# Side-chain replacements in an antibody Fv directed at ribosomal protein uL29

The starting design was an antibody Fv modelled against a helical stretch of uL29, a protein of the large ribosomal subunit from Mycoplasmatota.

Target sequence: MVFKDLKTKSVEELQKLVNDLKAELLTLRFKNRTGQLDQSHKINAVKKDIARALTALVQLKGDK

Starting Fv: VH: QVELVQSGAEVKKPGESLKISCKGSGYSFPDSFVGWVRQAPGKGLEWMGIIDPADSLTRYSPSFQGQVTISADKSISTAYLQWSSLKASDTAMYYCATTLRGSPALGYWGQGTLVTVSS VL: DIALTQPASVSGSPGQSITISCTGTSSDLEKSNSISWYQQHPGKAPKLMIYDVSKRPSGVSNRFSGSKSGNTASLTISGLQAEDEADYYCSSTGSDGTTGVFGGGTKLTVL

Predicted starting complex, target first:
Amino acid sequence: MVFKDLKTKSVEELQKLVNDLKAELLTLRFKNRTGQLDQSHKINAVKKDIARALTALVQLKGDK
Amino acid sequence: QVELVQSGAEVKKPGESLKISCKGSGYSFPDSFVGWVRQAPGKGLEWMGIIDPADSLTRYSPSFQGQVTISADKSISTAYLQWSSLKASDTAMYYCATTLRGSPALGYWGQGTLVTVSS
Amino acid sequence: DIALTQPASVSGSPGQSITISCTGTSSDLEKSNSISWYQQHPGKAPKLMIYDVSKRPSGVSNRFSGSKSGNTASLTISGLQAEDEADYYCSSTGSDGTTGVFGGGTKLTVL
Repeated sequence: MVFKDLKTKSVEELQKLVNDLKAELLTLRFKNRTGQLDQSHKINAVKKDIARALTALVQLKGDK
Repeated sequence: QVELVQSGAEVKKPGESLKISCKGSGYSFPDSFVGWVRQAPGKGLEWMGIIDPADSLTRYSPSFQGQVTISADKSISTAYLQWSSLKASDTAMYYCATTLRGSPALGYWGQGTLVTVSS
Repeated sequence: DIALTQPASVSGSPGQSITISCTGTSSDLEKSNSISWYQQHPGKAPKLMIYDVSKRPSGVSNRFSGSKSGNTASLTISGLQAEDEADYYCSSTGSDGTTGVFGGGTKLTVL
């Protein structure tokens, strides 16, 4: 996920993205902890994307 | 040895709120998911939802989405199940349970909390 | 989502073998490796007997075995004993891969 693409999104689009990424993170952690080892690298990638989306949200809300 | 100890039985009226607890010991609490299971009197087991106590991410079964709140406080190794407004149909036994390492199966169960909701 | 059908009751005599079935309403159970079985005595919490189709937790008698054929999972109890009289539930993960679904339960009576 590229931060430049996040800057073009609305507050509503970013909030939806954060919610979708959090749902994915829960699924990946469950699968990893329950014996699917090929998911572990995705956990860190999803955490990073959540952080990027939250940073973009803070920047948009800070413009008000 | 893994142990889950639940809060005591509750007798409530419709419309009242309630929060029941599940305290884990004998394992690293944030490392295992906590699930909640309902059993109405004389009925079967129903999956309600799960929580990852590490960051409080939750998922609910569709039948329970918006009906209850699952939460956790990892600093005291405790998960919670909460209603904002109880109904008579909420009368049931409620179990918490943890998953096995390496399987989605519920390996360890609390003793249950009986909730009775009546006028 | 997945629904699991079990017989309401089964019975057997001491020393016999019995099998409890658990059938999915769709082909999703055929693909599942997360099938588990729970025993519940009256007034007690459920106890895990079988996980991941056929594995036994530590402390569960080898009289209990699990299997799957097509869209039907089975719990087999050999050498039936009076203490085996209980309710038995199958479970599998739901379509989201995280929450579970229970079958309706089977009451085992030992005659």

Binder residues are marked HC (heavy chain) or LC (light chain) and numbered sequentially along each chain; unmarked residues belong to the target. All structures and binding effects described here were computed, and none is an experimental observation.

HC F33, HC I50, HC P104 and LC T98 gathered around the ring of target F30. HC L57 lay against K22, L25 and L26, while HC R59 hydrogen-bonded to T27 and the backbone of A23. HC D52 formed salt bridges with R29 and R33, and HC D55 paired with R29. Each variant was compared with the baseline, meaning the best design up to that point.

## 1. HC D52E

The replacement lengthened the aspartate that paired with R29 and R33 by one methylene group. It was predicted to stabilize the complex and entered the baseline. Glutamate kept the salt bridges and also rested against these arginines, while LC T98 reached L26 and LC G97 gained a backbone hydrogen bond to Q36. Closer packing with the same charge may explain the gain in this setting.

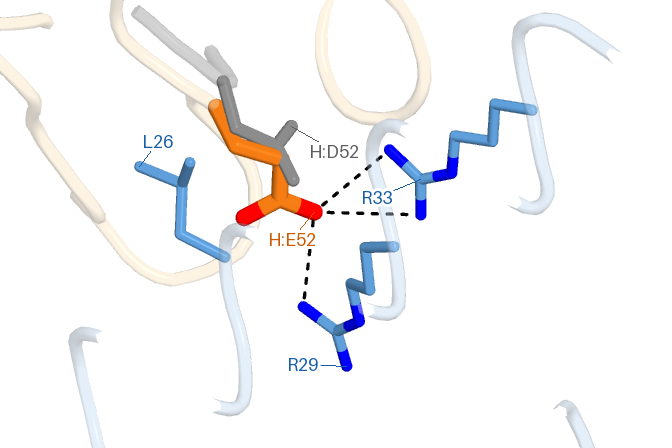
HC D52E, with the old side chain in gray, the new one in orange and target L26, R29 and R33 in blue. Throughout, dashed lines are the polar contacts of just the one model drawn; only those that persist from model to model count as bonds in the text.

## 2. LC T98L

Leucine replaced a threonine that touched L26, T27 and F30. The calculation strongly disfavored this variant. Leucine lost T27, HC I50 left F30, and the backbone hydrogen bonds from HC G102 to R33 and HC S103 to T34 disappeared. The longer side chain probably fitted poorly and disturbed the surrounding interface.

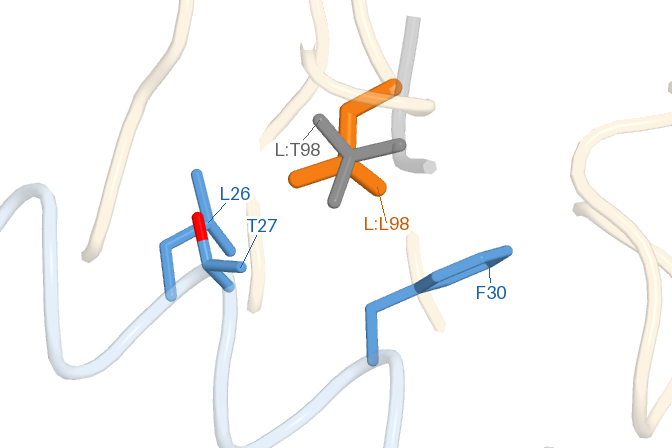
LC T98L beside target L26, T27 and F30.

## 3. HC S103D

HC S103, which shared a main-chain hydrogen bond with T34, became aspartate. The variant was expected to be a weaker binder. Aspartate only grazed T34, and LC G97 lost its bond to Q36. A charged group here may have shifted the loop or been costly to strip of water.

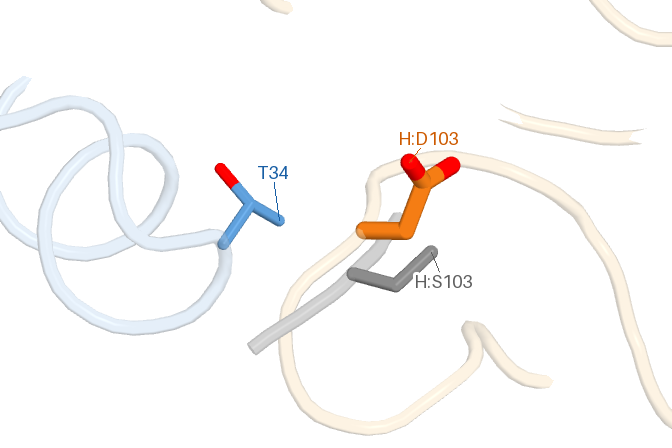
HC S103D with target T34.

## 4. HC P104A and LC T93L

Alanine replaced the proline lying against F30 and T34, and leucine replaced a threonine with no lasting target contact. Predicted affinity stayed about the same, and the pair was not adopted. Alanine preserved the proline's contacts and leucine reached F30, but HC S103 lost its bond to T34. Gains and losses may have cancelled, although neither replacement was examined alone.

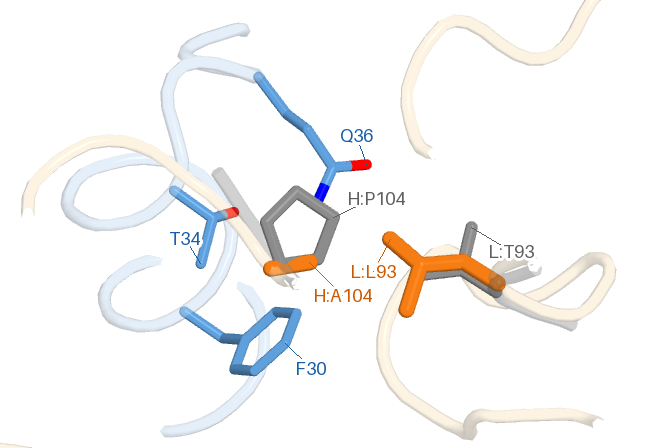
HC P104A and LC T93L near target F30, T34 and Q36.

## 5. LC T98V

The threonine against L26, T27 and F30 became valine, exchanging a hydroxyl for a methyl group. This was expected to enhance affinity and was carried forward. Valine touched T27 and F30, so added contacts did not explain the gain. Unlike leucine, it preserved threonine's compact, β-branched shape, and its nonpolar surface probably suited the F30 ring better than a hydroxyl did.

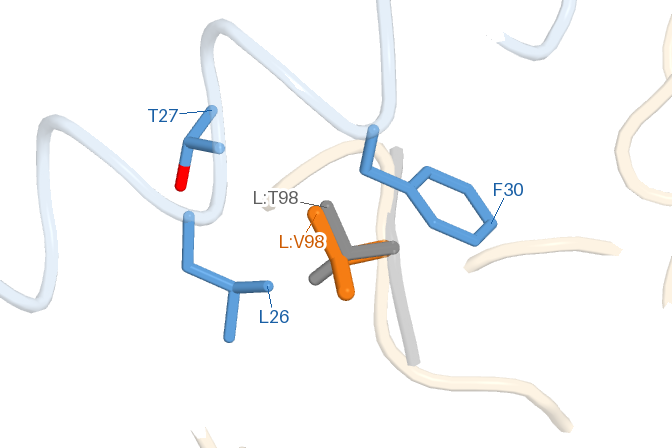
LC T98V beside target L26, T27 and F30.

## 6. HC R59T and LC D96P

Threonine replaced the arginine that bonded to A23 and T27 and lay across L26; proline replaced an aspartate at the fringe of T27 and K31. By the model, this variant was far less likely to bind. It could not be placed reliably on the target, leaving its contacts unknown. Losing arginine's reach, constraining the LC loop with proline, or both could have been responsible.

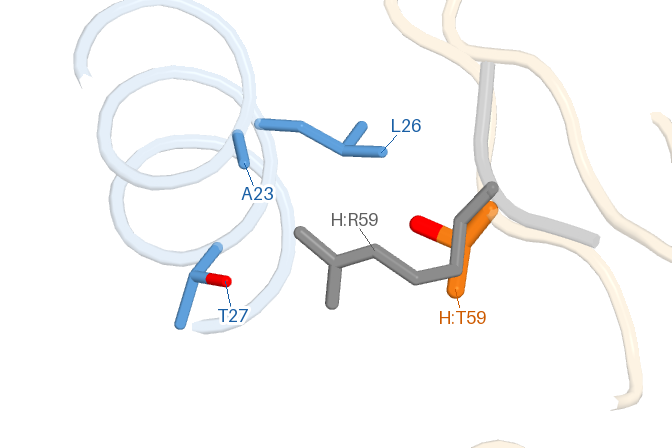
HC R59T superimposed on the baseline pose, with target A23, L26 and T27.

## 7. HC S32Y and HC D55S

Tyrosine replaced a serine hydrogen-bonded to R33, and serine replaced an aspartate paired with R29. The calculation showed no clear preference, so the baseline stood. Tyrosine only brushed R33, and HC S55 had no persistent contact. HC D31 gained a backbone hydrogen bond to R33, while HC R101 moved away from that like-charged residue. These adjustments may have offset the lost polar interactions.

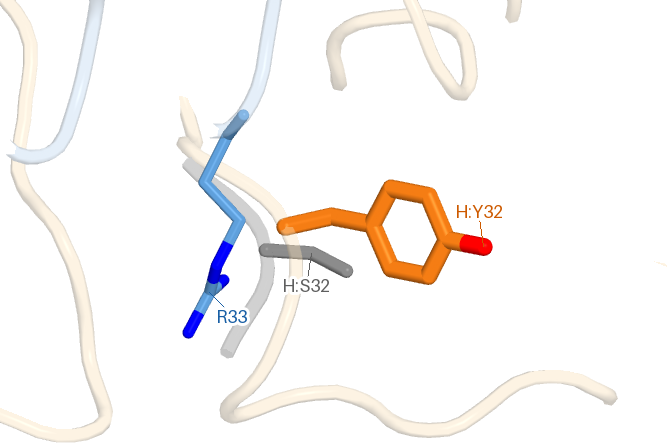
HC S32Y with target R33.

## 8. HC D31G

Glycine replaced an aspartate in marginal contact with R33. Predicted stability was essentially unchanged, and the replacement was not kept. Glycine remained at the edge of R33, and HC R101 stopped resting against that arginine. The aspartate side chain apparently contributed little.

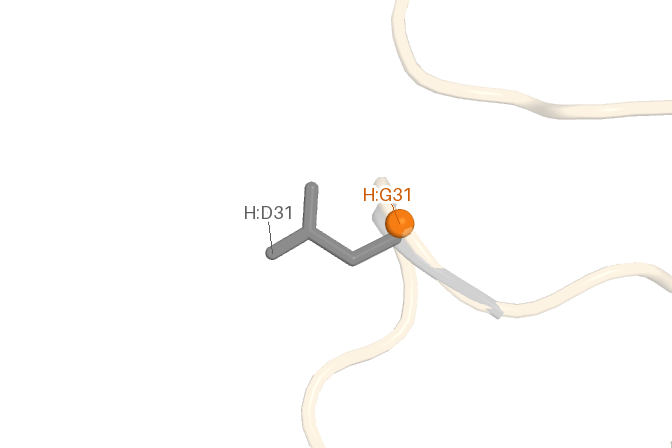
The site of HC D31G in close-up.

## 9. HC R59N and HC S103H

Asparagine replaced the arginine spanning A23, L26 and T27, and histidine replaced the serine whose backbone bonded to T34. The pair was predicted to destabilize the complex greatly. Asparagine retained only L26, and histidine scarcely met T34. The bonds from HC S32 to R33 and LC G97 to Q36 also vanished, although HC D31 gained a backbone bond to R33. Asparagine was probably too short to substitute for arginine, but histidine may have shared responsibility.

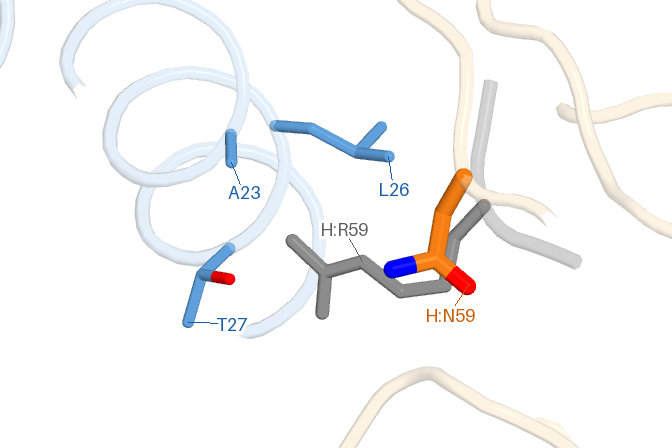
HC R59N near target A23, L26 and T27.

## 10. HC E52D and HC D55E

Both acidic residues paired with R29 in the baseline. This variant exchanged their lengths, restoring aspartate at HC 52. It was favored by the calculation and became the baseline.

HC D52 kept the salt bridge to R29, while HC E55 lay along R29 and paired with K47. HC D31 gained a backbone bond to R33, and LC V98 picked up L26 as HC F33 released it. Giving each carboxylate its own cationic partner plausibly helped, although the replacements were not separated. The earlier advantage of HC E52 may therefore have depended on its neighbors.

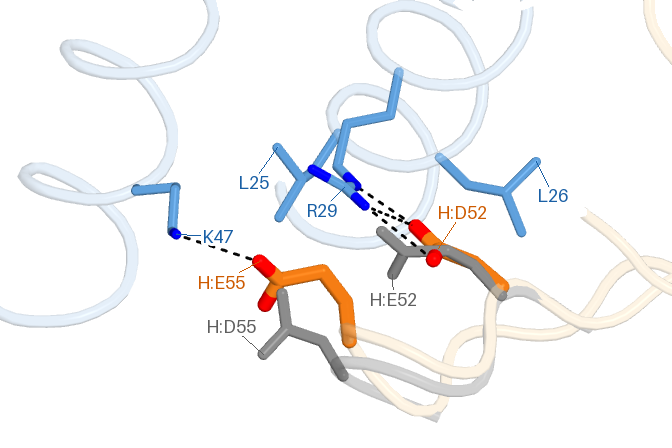
HC E52D and HC D55E with target L25, L26, R29 and K47.

## 11. HC R59F

Phenylalanine replaced the arginine that covered L26 and hydrogen-bonded to A23 and T27. A large reduction in affinity was expected. The ring settled against K22 and A23 without those bonds. HC I50 lost F30 and HC L57 lost L26, though HC F33 reached L26 and LC V98 reached A23. This single replacement suggested that the site needed a long hydrogen-bond donor, consistent with the threonine and asparagine variants.

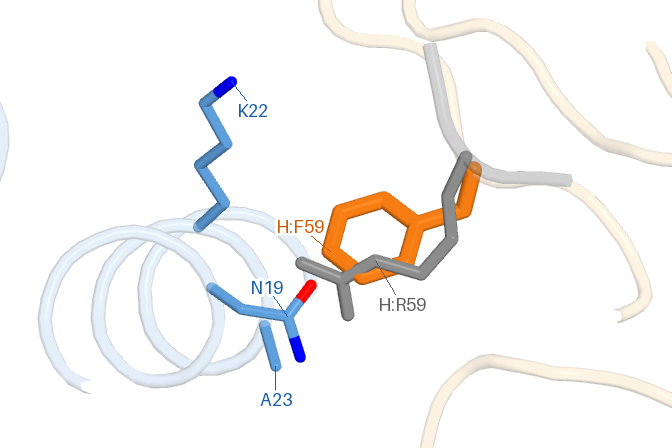
HC R59F near target N19, K22 and A23, with the previous binder superimposed on the variant's pose.

## 12. LC D96Y

The aspartate that lightly touched T27 and K31 became tyrosine. The variant was expected to be a much weaker binder. Tyrosine found no stable partner, LC G97 lost its bond to Q36, and HC F33 gained contact with L26. These modest changes did not explain so large a penalty. Aspartate may have supported the loop's shape or attracted K31 from a distance.

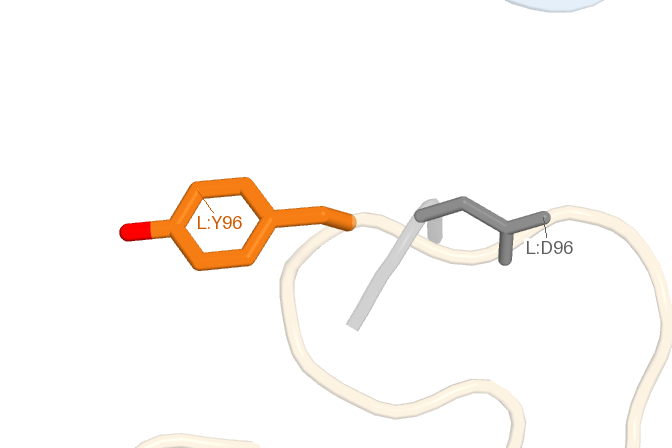
The site of LC D96Y in close-up.

## 13. LC V98F

Phenylalanine replaced the valine nestled against L26, T27 and F30. The model rated binding far less likely. The ring touched the same residues, so the contacts alone gave no explanation. Together with the leucine variant, the result suggested a space too tight for large hydrophobic side chains.

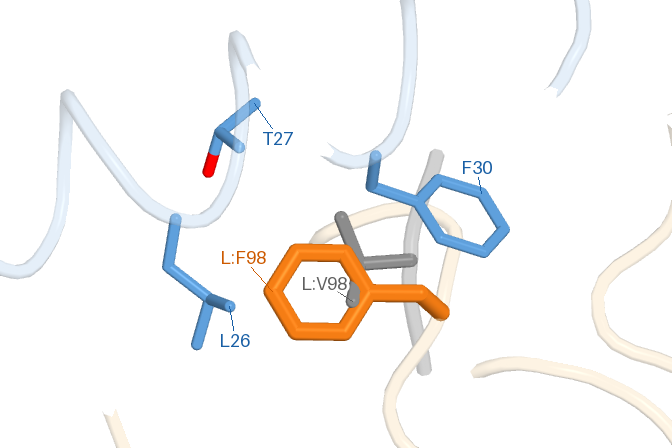
LC V98F beside target L26, T27 and F30.

## 14. HC G102I

HC G102, joined to R33 by a main-chain hydrogen bond, became isoleucine. The replacement was roughly neutral in the calculation and was not retained. Isoleucine lost that bond and skimmed T34 and G35; the bonds from HC D31 to R33 and LC G97 to Q36 also went. In apparent compensation, HC R101 formed a main-chain bond with G35, HC T99 met T34, and HC F33 met L26.

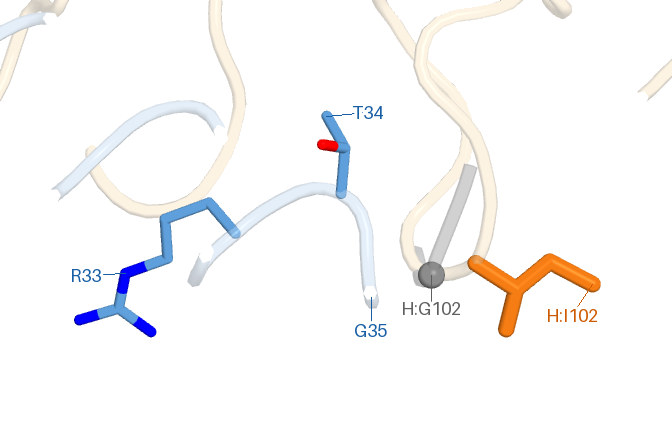
HC G102I with target R33, T34 and G35.

## 15. HC G102Q

Glutamine replaced the same glycine bonded to the R33 backbone. Expected affinity hardly moved, and the baseline remained. Glutamine preserved the bond, HC T99 reached F30 and T34, and the charge of HC R101 no longer sat close to R33. The position was probably tolerant because its interaction ran through the main chain.

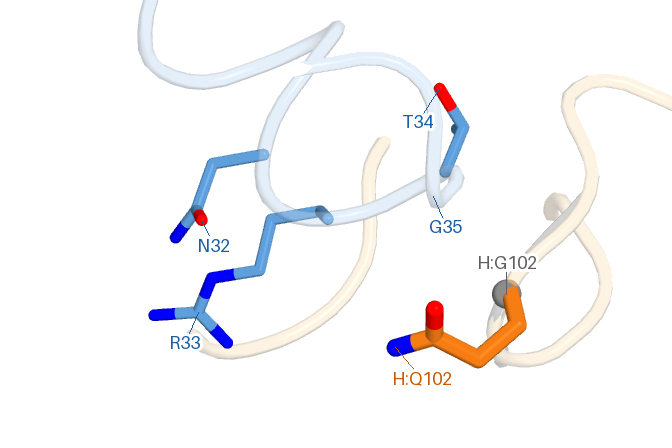
HC G102Q with target N32, R33, T34 and G35.

## 16. HC S32H

Histidine replaced the serine hydrogen-bonded to R33. The complex was predicted to be about as stable as before, and serine was kept. Histidine made only glancing contact with R33, while HC T99 gained contact with F30. As in the tyrosine variant, the serine's bond appeared dispensable.

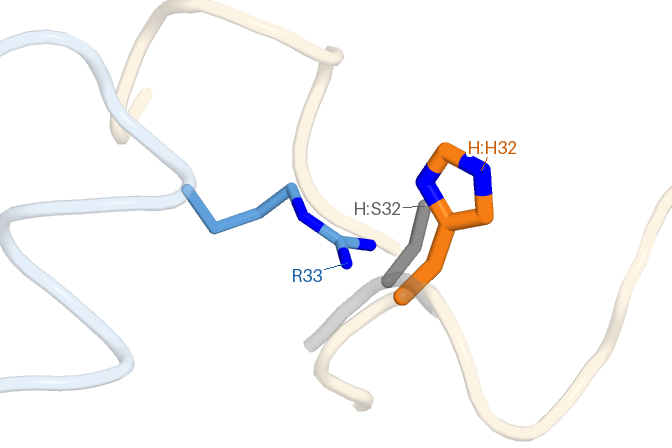
HC S32H with target R33.

## The final design and what the predictions favored

The best design overall was variant 10, which the calculation strongly favored over the start and modelled with a confident interface. It differed from the start by HC D55E and LC T98V, since HC 52 had returned to aspartate.

Final Fv: VH: QVELVQSGAEVKKPGESLKISCKGSGYSFPDSFVGWVRQAPGKGLEWMGIIDPAESLTRYSPSFQGQVTISADKSISTAYLQWSSLKASDTAMYYCATTLRGSPALGYWGQGTLVTVSS VL: DIALTQPASVSGSPGQSITISCTGTSSDLEKSNSISWYQQHPGKAPKLMIYDVSKRPSGVSNRFSGSKSGNTASLTISGLQAEDEADYYCSSTGSDGVTGVFGGGTKLTVL

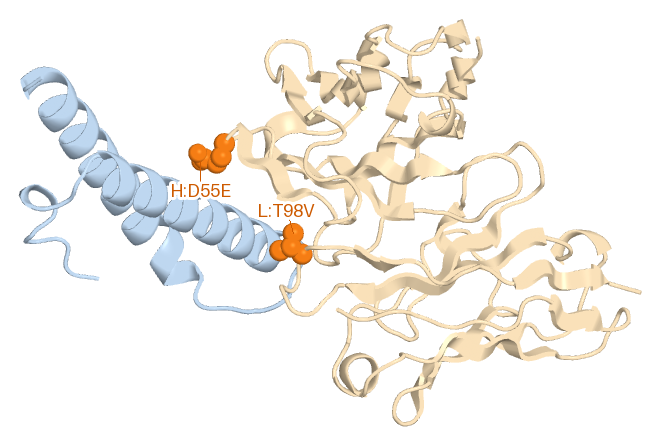
The whole final complex, with the target in pale blue, the binder in pale orange and the side chains that differ from the start as orange spheres.

The predictions favored a close nonpolar fit around target L26 and F30, supplied by HC F33, HC I50, HC L57, HC P104 and LC V98. At LC 98 they preferred a small, β-branched hydrophobic residue. Around this patch they favored arginine at HC 59, reaching A23 and T27, and acids matched to the target's basic residues: aspartate at HC 52 for R29, combined with glutamate at HC 55 for K47. HC 31, HC 32 and HC 102 tolerated the replacements tried without predicted gain.

By the model, the changes to avoid were enlarging LC 98, removing the arginine at HC 59, placing aspartate at HC 103, and exchanging LC D96 for tyrosine, even though that aspartate made little direct contact with the target.